The starting design was a 71-residue minibinder with three helices, set against a type II toxin-antitoxin system Phd/YefM family antitoxin from Deinococcus.

Target: MTTKLRSSSRKETTPTLSASEARSNFNDLVNRVQYGGERVTVTRQGKPAAVMISVADLELLERLEDRLWGDLALERLEEEKRSGTARIDWQDLKRDLGL

Starting binder: NEEVDRFRDQIEILLTPTHRPPKLRKAIRKDVKKIDRFMNEAEREGMPPAEIRKRGNKLKRQLMRALERAQ

Backbone model:
Amino acid sequence: MTTKLRSSSRKETTPTLSASEARSNFNDLVNRVQYGGERVTVTRQGKPAAVMISVADLELLERLEDRLWGDLALERLEEEKRSGTARIDWQDLKRDLGL
Amino acid sequence: NEEVDRFRDQIEILLTPTHRPPKLRKAIRKDVKKIDRFMNEAEREGMPPAEIRKRGNKLKRQLMRALERAQ
Repeated sequence: MTTKLRSSSRKETTPTLSASEARSNFNDLVNRVQYGGERVTVTRQGKPAAVMISVADLELLERLEDRLWGDLALERLEEEKRSGTARIDWQDLKRDLGL
Repeated sequence: NEEVDRFRDQIEILLTPTHRPPKLRKAIRKDVKKIDRFMNEAEREGMPPAEIRKRGNKLKRQLMRALERAQ
């Protein structure tokens, strides 16, 4: 006797656990993240507070972040050349801030 | 140190956009001070390039948040 309902077309969002649920189920949570490839949001008082990701995901994020900063710097250098804006000098900045 | 030089260049570029409201100086002074201390530490201790990138990226994130708040 199988009841097939017309399923919702909604897509699941990032899995979410409260802090107490994460504490009570910590080993399962780590397994889901490490071996299941999940990214699990932990809430505190109903508000998103942190996300657990795998070491592999963190390594990927770090590589992407390094590239992002490099790409952003290149974009701004091209803007400097078009606008003629001189780059700020680090020593001048520190002096202006009283450092 | 080549990685510290690259990090400093990125910071200078991030801070070069033209808007300089009076409150911007106060908003970023603490972050600039931390960045300066970090660069001096990295040079003094011969910090490995990967650590410079990781800790530097955190400082860049903090600086950008401060710039956004000052808008």

Helix 1 of the binder lay along the target from Trp69 to Trp90. Helix 2 covered the target's C-terminal end, including Trp90, Leu93, Leu97 and Leu99, while helix 3 offered basic side chains to the target's Glu62, Glu65 and Asp66. All structures and effects on binding described here were computed, not measured.

## Step 1: L15F, R29L, R61Q

Seemingly, the L15F, R29L, R61Q variant had lower predicted affinity than the starting design. Binder Arg29 had hydrogen-bonded to the backbone of target Leu97 and Gly98, which a leucine side chain cannot do, and Gln61 gave up the salt bridge to target Glu65. Binder Phe15 made fuller contact with target Ile88 and Leu93, but the pose shifted, and the polar losses may have outweighed that gain.

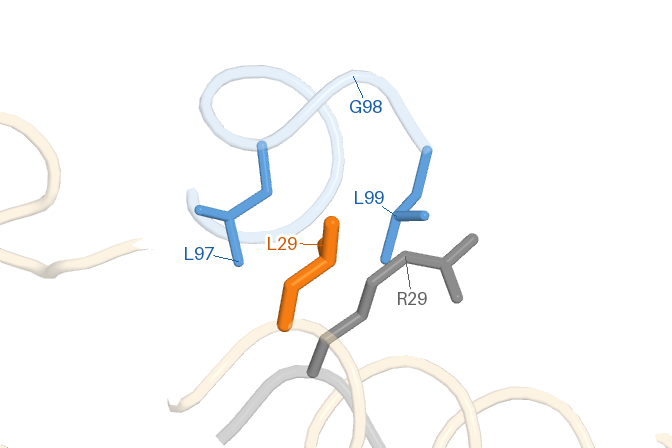
R29L beside target Leu97, Gly98 and Leu99, with the old side chain gray, the new one orange and target residues blue. Dashes in these pictures mark polar contacts in a single prediction; the description keeps to bonds found in a majority of the models.

## Step 2: E12D, V32I

When E12D and V32I were introduced, predicted binding weakened sharply, and the binder could not be placed reliably. Binder Glu12 had reached target Arg87 and the Trp90 backbone, while Val32 had nestled among target Trp90, Leu93, Leu97 and Leu99. Aspartate may have been too short or isoleucine too bulky, but there was no dependable structure to check.

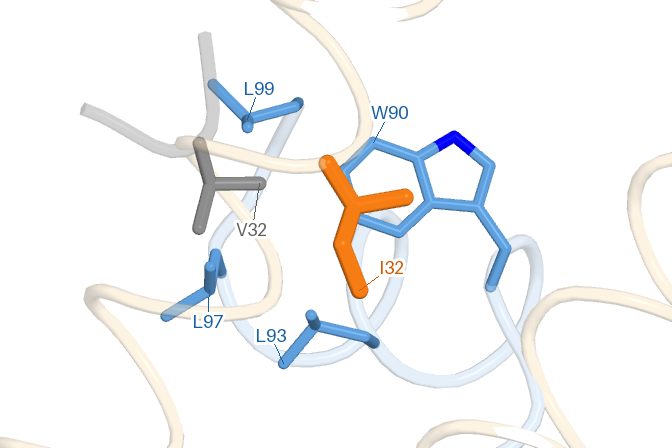
V32I, laid onto the earlier design's pose, with target Trp90, Leu93, Leu97 and Leu99.

## Step 3: L14V, R25E, D36V

Given L14V, R25E and D36V, modelled binding dropped steeply, again leaving the pose uncertain. Binder Leu14 had rested on target Trp69 and Leu72, and Arg25 on target Leu97. Binder Asp36 had hydrogen-bonded to target Trp90 and paired with Lys94. Valine could supply neither polar interaction, making it one plausible culprit.

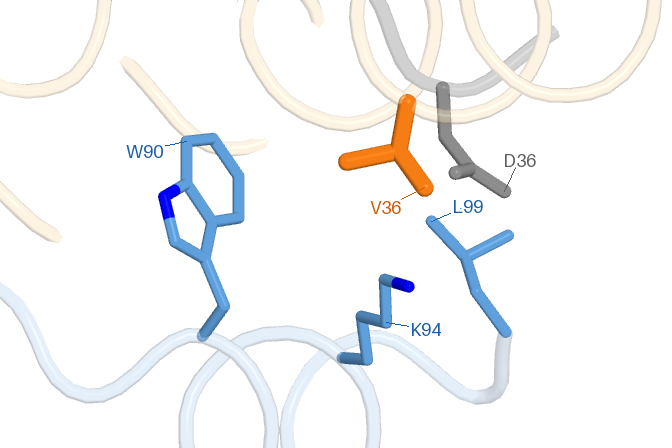
D36V with target Trp90, Lys94 and Leu99.

## Step 4: E12F, R53K, M64W

Consider E12F, R53K and M64W. Together they hurt predicted binding badly. Binder Phe12 still touched target Trp90, but its ring could not reproduce glutamate's backbone hydrogen bond or its salt bridge to target Arg87. Binder Lys53 preserved the pairing with target Asp66, whereas Trp64 lost methionine's contact with target Trp69 and only grazed Leu68. Larger hydrophobic side chains had not bought a better fit.

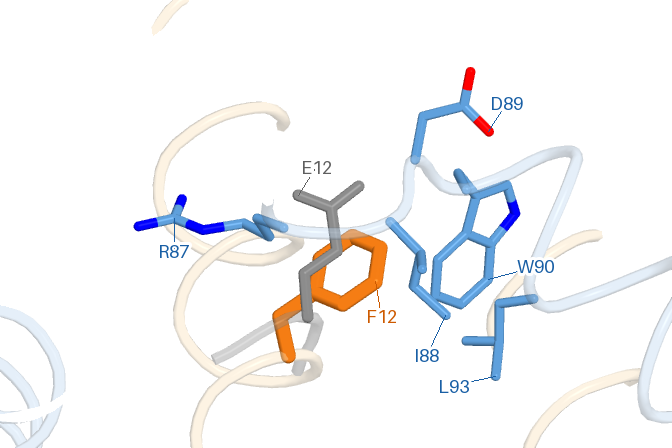
E12F with target Arg87, Ile88, Asp89, Trp90 and Leu93.

## Step 5: R8K, E12S

The R8K, E12S variant was expected to bind less tightly than the running best, still the starting design. Binder Lys8 lay against target Trp90 as arginine had. The short Ser12, however, only brushed target Arg87 and Ile88, losing glutamate's polar links, and binder Thr16 lost its hydrogen bond to the target's Ile88 backbone. Helix 1 was probably less well anchored.

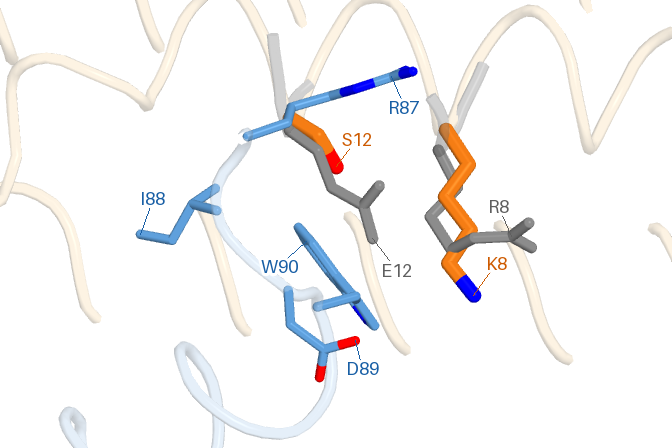
E12S and R8K with target Arg87, Ile88, Asp89 and Trp90.

## Step 6: H19Y, I28M

With H19Y and I28M, predicted affinity was higher than that of the running best. Neither original residue had touched the target consistently. Now Tyr19, in the binder's loop, reached target Ile88 and Leu93, and Met28 in helix 2 reached target Leu97. The longer side chains apparently covered more hydrophobic surface, though their separate contributions were unknown. Both were carried forward.

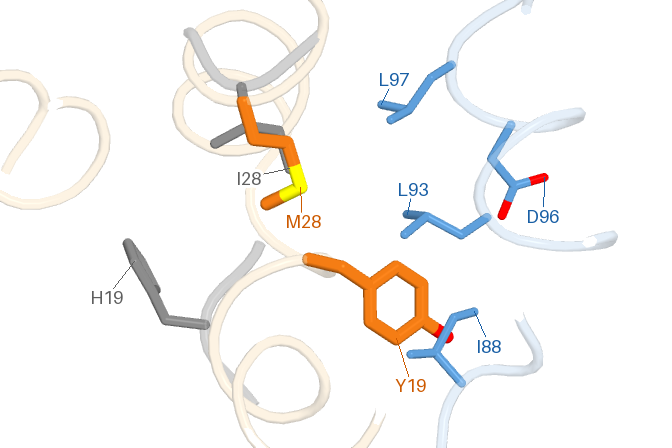
H19Y and I28M with target Ile88, Leu93, Asp96 and Leu97, the old binder laid onto the new pose.

## Step 7: E12Q, P17E, Y19L

Once E12Q, P17E and Y19L were introduced, computed binding weakened. Binder Gln12 kept glutamate's packing and its hydrogen bond to the target's Trp90 backbone, and Glu17, like proline, merely skimmed target Arg76. The clearest change was at binder position 19, where leucine scarcely reached target Ile88 and Leu93. Losing tyrosine's coverage may have been the cost.

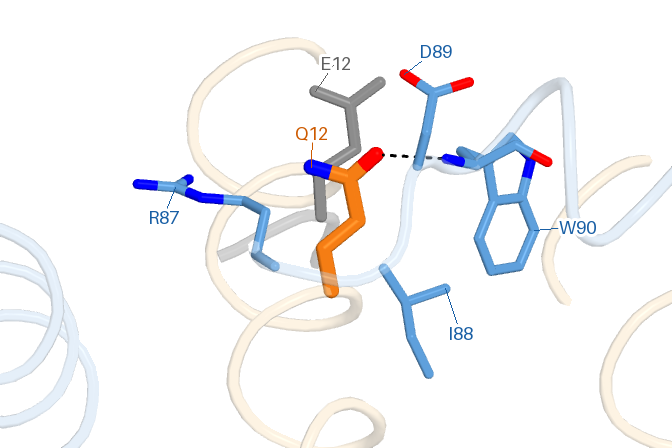
E12Q with target Arg87, Ile88, Asp89 and Trp90.

## Step 8: T18I, M39F

Given T18I and M39F, predicted binding rose, and this variant became the running best. Binder position 18 had no lasting target contact before or after, and Phe39 rested on target Trp90 as methionine had, so the local contacts did not explain the gain. Elsewhere, helix 1 picked up contacts with target Ala73, Glu80 and Arg87, while binder Asn57 lost its hold on the target.

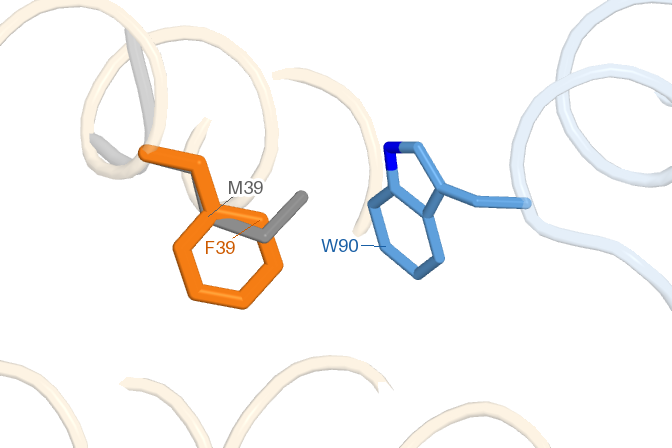
M39F beside target Trp90, the old binder laid onto the new pose.

## Step 9: D9I, P21I

Next came D9I and P21I, which greatly hurt modelled binding. Binder Asp9 had touched target Leu77 and formed a salt bridge with Arg87, whereas isoleucine kept only an uncharged contact with that arginine. The lost pairing was a likely cost. Binder position 21 stayed clear of the target, although removing its proline could have loosened the loop.

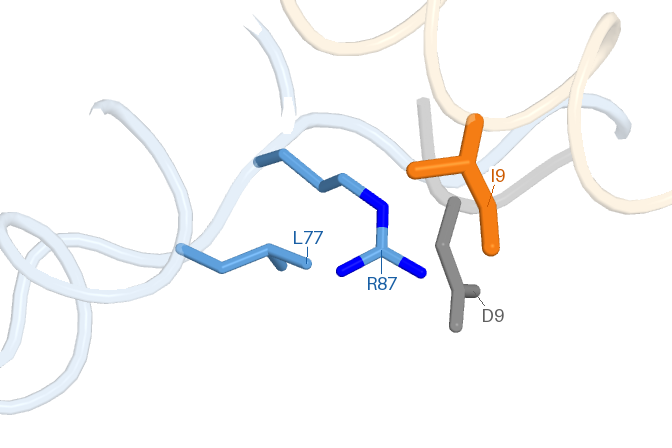
D9I with target Leu77 and Arg87.

## Step 10: F39A, R53Q, K60R

The F39A, R53Q, K60R variant was predicted to bind more tightly than the running best, and replaced it. Binder Arg60 kept lysine's contact with target Trp69 and added a hydrogen bond to the target's Asp66 backbone. Arginine's broad, donor-rich tip suited both tasks and may have explained the gain. Binder position 53 was by now out of contact, and Ala39 gave up touching target Trp90, suggesting that a large residue there was dispensable.

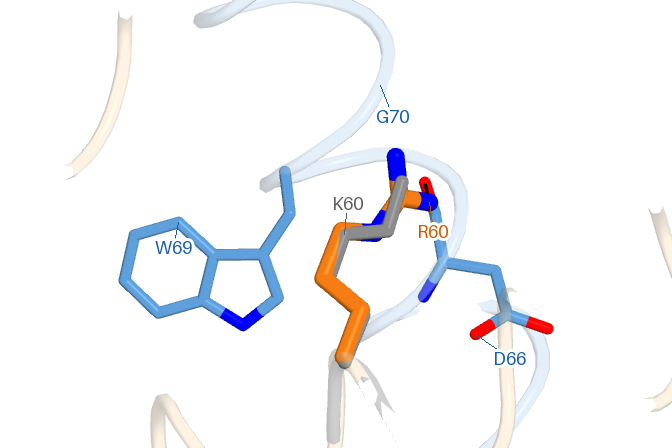
K60R with target Asp66, Trp69 and Gly70.

## Step 11: R8S, R60Y

For the R8S, R60Y variant, predicted affinity was far below that of the running best. Binder Tyr60 still met target Trp69 but lost the hydrogen bond to the Asp66 backbone, and Ser8 hardly reached target Trp90. Both positions seemed to favor a long, basic side chain beside a tryptophan ring, though either substitution could have dominated.

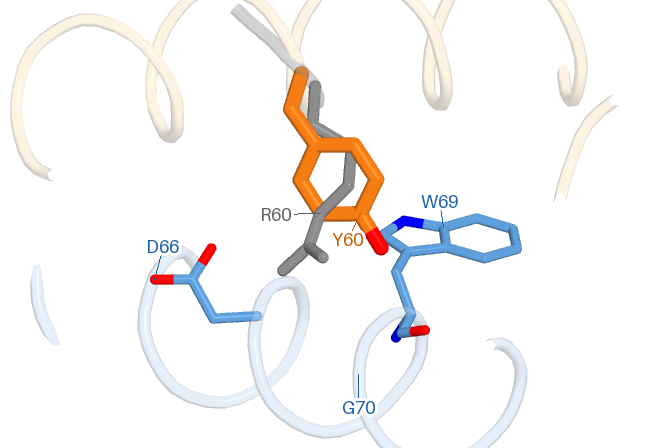
R60Y with target Asp66, Trp69 and Gly70.

## Step 12: L15A, P17L

When L15A and P17L were introduced, computed binding weakened greatly. Binder Ala15 still touched target Leu93, and Leu17 reached target Leu72 and Arg76 more fully than proline had, so these contacts offered little explanation. Elsewhere, binder Asp9 and Gln10 lost packing against the target, perhaps because a smaller side chain and a more flexible loop had unsettled helix 1.

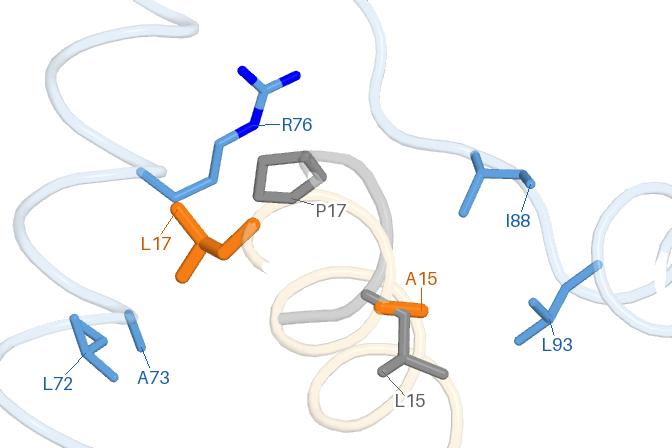
P17L and L15A with target Leu72, Ala73, Arg76, Ile88 and Leu93, the old binder laid onto the new pose.

## Step 13: E12R, D36E, R65M

Given E12R, D36E and R65M, predicted binding fell a long way. Binder Arg12 hydrogen-bonded to the target's Ile88 backbone instead of Trp90, and its reversed charge could not pair with target Arg87. Binder Met65 gave up arginine's salt bridges to target Glu62 and Glu65. Since binder Glu36 kept aspartate's interactions with target Trp90 and Lys94, the other substitutions were the likelier causes.

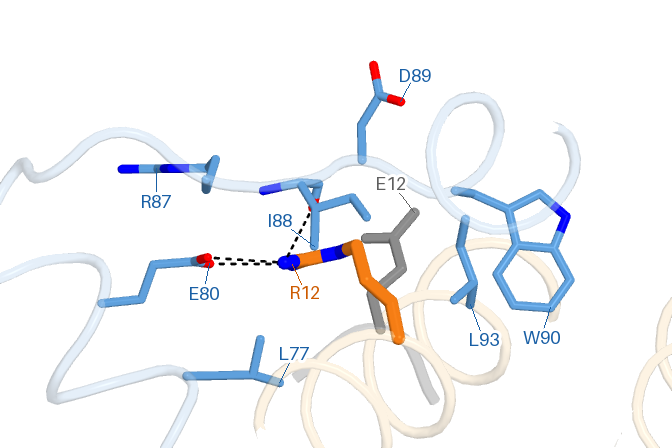
E12R with target Leu77, Glu80, Arg87, Ile88, Asp89, Trp90 and Leu93.

## Step 14: L14A, R61N

Now take L14A and R61N. They hurt modelled binding severely. Binder Ala14 lost leucine's packing against target Trp69, Leu72 and Ala73, making only a backbone hydrogen bond to Arg76. Binder Asn61 traded salt bridges with target Glu62 and Asp66 for hydrogen bonds to Glu65, Asp66 and Trp69. On so acidic a surface, a neutral amide was probably a poor replacement for positive charge.

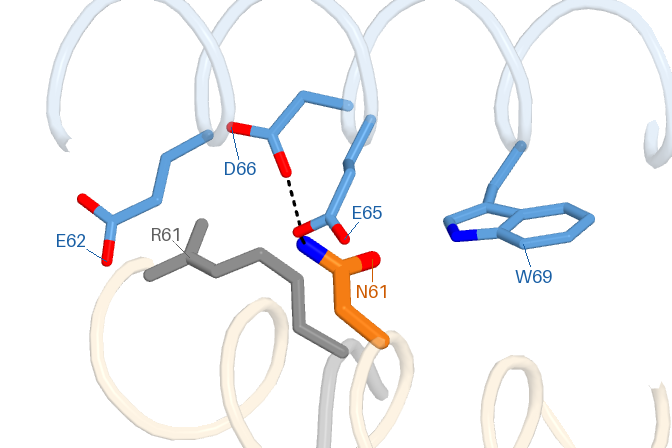
R61N with target Glu62, Glu65, Asp66 and Trp69.

## Step 15: T16R, R61H

The T16R, R61H variant was expected to bind much less tightly than the running best. Binder Thr16 had touched target Arg87 and hydrogen-bonded to the Ile88 backbone, but arginine bonded to the backbone of target Ala86 instead. Binder His61, shorter than arginine and mostly neutral, kept just a hydrogen bond to target Glu65. Binder Glu12 and Ile13 also lost packing against target Arg87, suggesting that both helices had suffered.

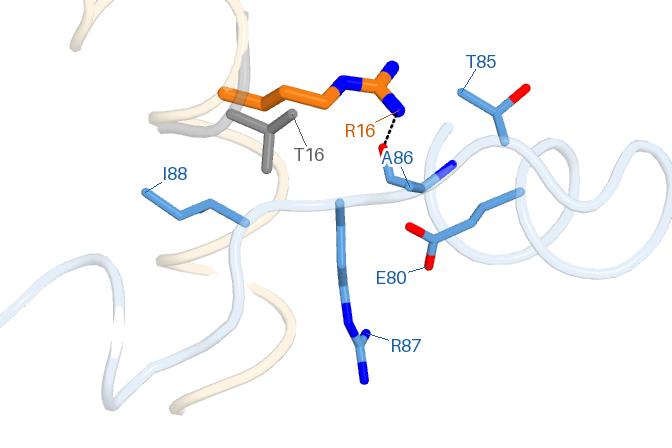
T16R with target Glu80, Thr85, Ala86, Arg87 and Ile88.

## Step 16: E12Q, L14M

With E12Q and L14M, predicted affinity was lower than that of the running best. Binder Met14 kept leucine's contacts and extended to target Arg76. Binder Gln12, however, lost the salt bridge to target Arg87 and moved its hydrogen bond from the target's Trp90 backbone to that of Ile88. The added hydrophobic reach apparently did not compensate.

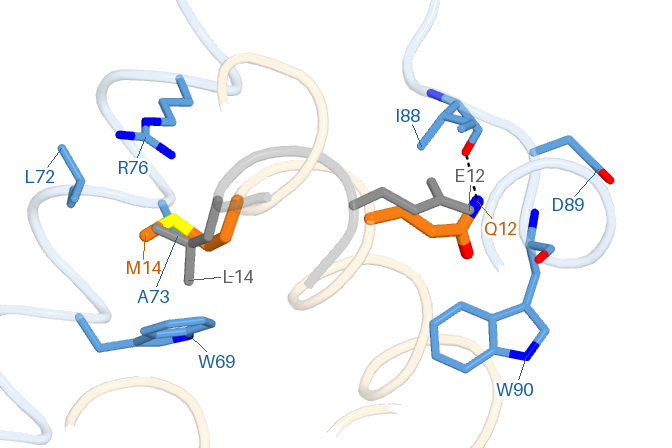
E12Q and L14M with target Trp69, Leu72, Ala73, Arg76, Ile88, Asp89 and Trp90.

## What the target favored

The overall best came from step 10 and differed from the start by T18I, H19Y, I28M, F39A (originally methionine), R53Q and K60R. Its predicted binding was far better than the starting design's, and its interface was modelled with confidence.

Final binder: NEEVDRFRDQIEILLTPIYRPPKLRKAMRKDVKKIDRFANEAEREGMPPAEIQKRGNKLRRQLMRALERAQ

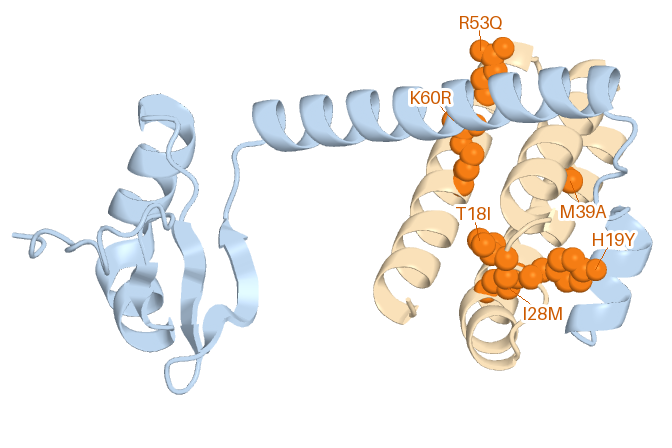
The whole final complex, with the target pale blue, the binder pale orange and side chains that differ from the start as orange spheres.

Because substitutions always came in groups, each positional preference remained an inference. On helix 1, the predictions favored acidic Asp9 and Glu12 facing target Arg87, Thr16 bonding to the target's Ile88 backbone, and a long side chain such as Arg8 over target Trp90. Every variant that replaced binder Glu12 fared worse.

For the hydrophobic surfaces, they favored binder Leu14 against target Trp69 and Leu72, Leu15 against target Leu93, Tyr19 reaching target Ile88, and Met28 and Val32 against target Leu97. Alongside these, binder Arg29 bonded to the target's C-terminal backbone, and an acid at binder position 36 engaged target Trp90 and Lys94. On helix 3, they favored arginines at 60, 61 and 65, facing the target's Glu62, Glu65 and Asp66. Binder positions 39 and 53 needed no steady target contact.

The predictions argued against neutralizing or reversing the paired charges, shrinking binder Leu14, Leu15 or Tyr19, and replacing the loop prolines at 17 and 21. Added bulk looked most promising where it reached uncovered hydrophobic surface without sacrificing a salt bridge or hydrogen bond.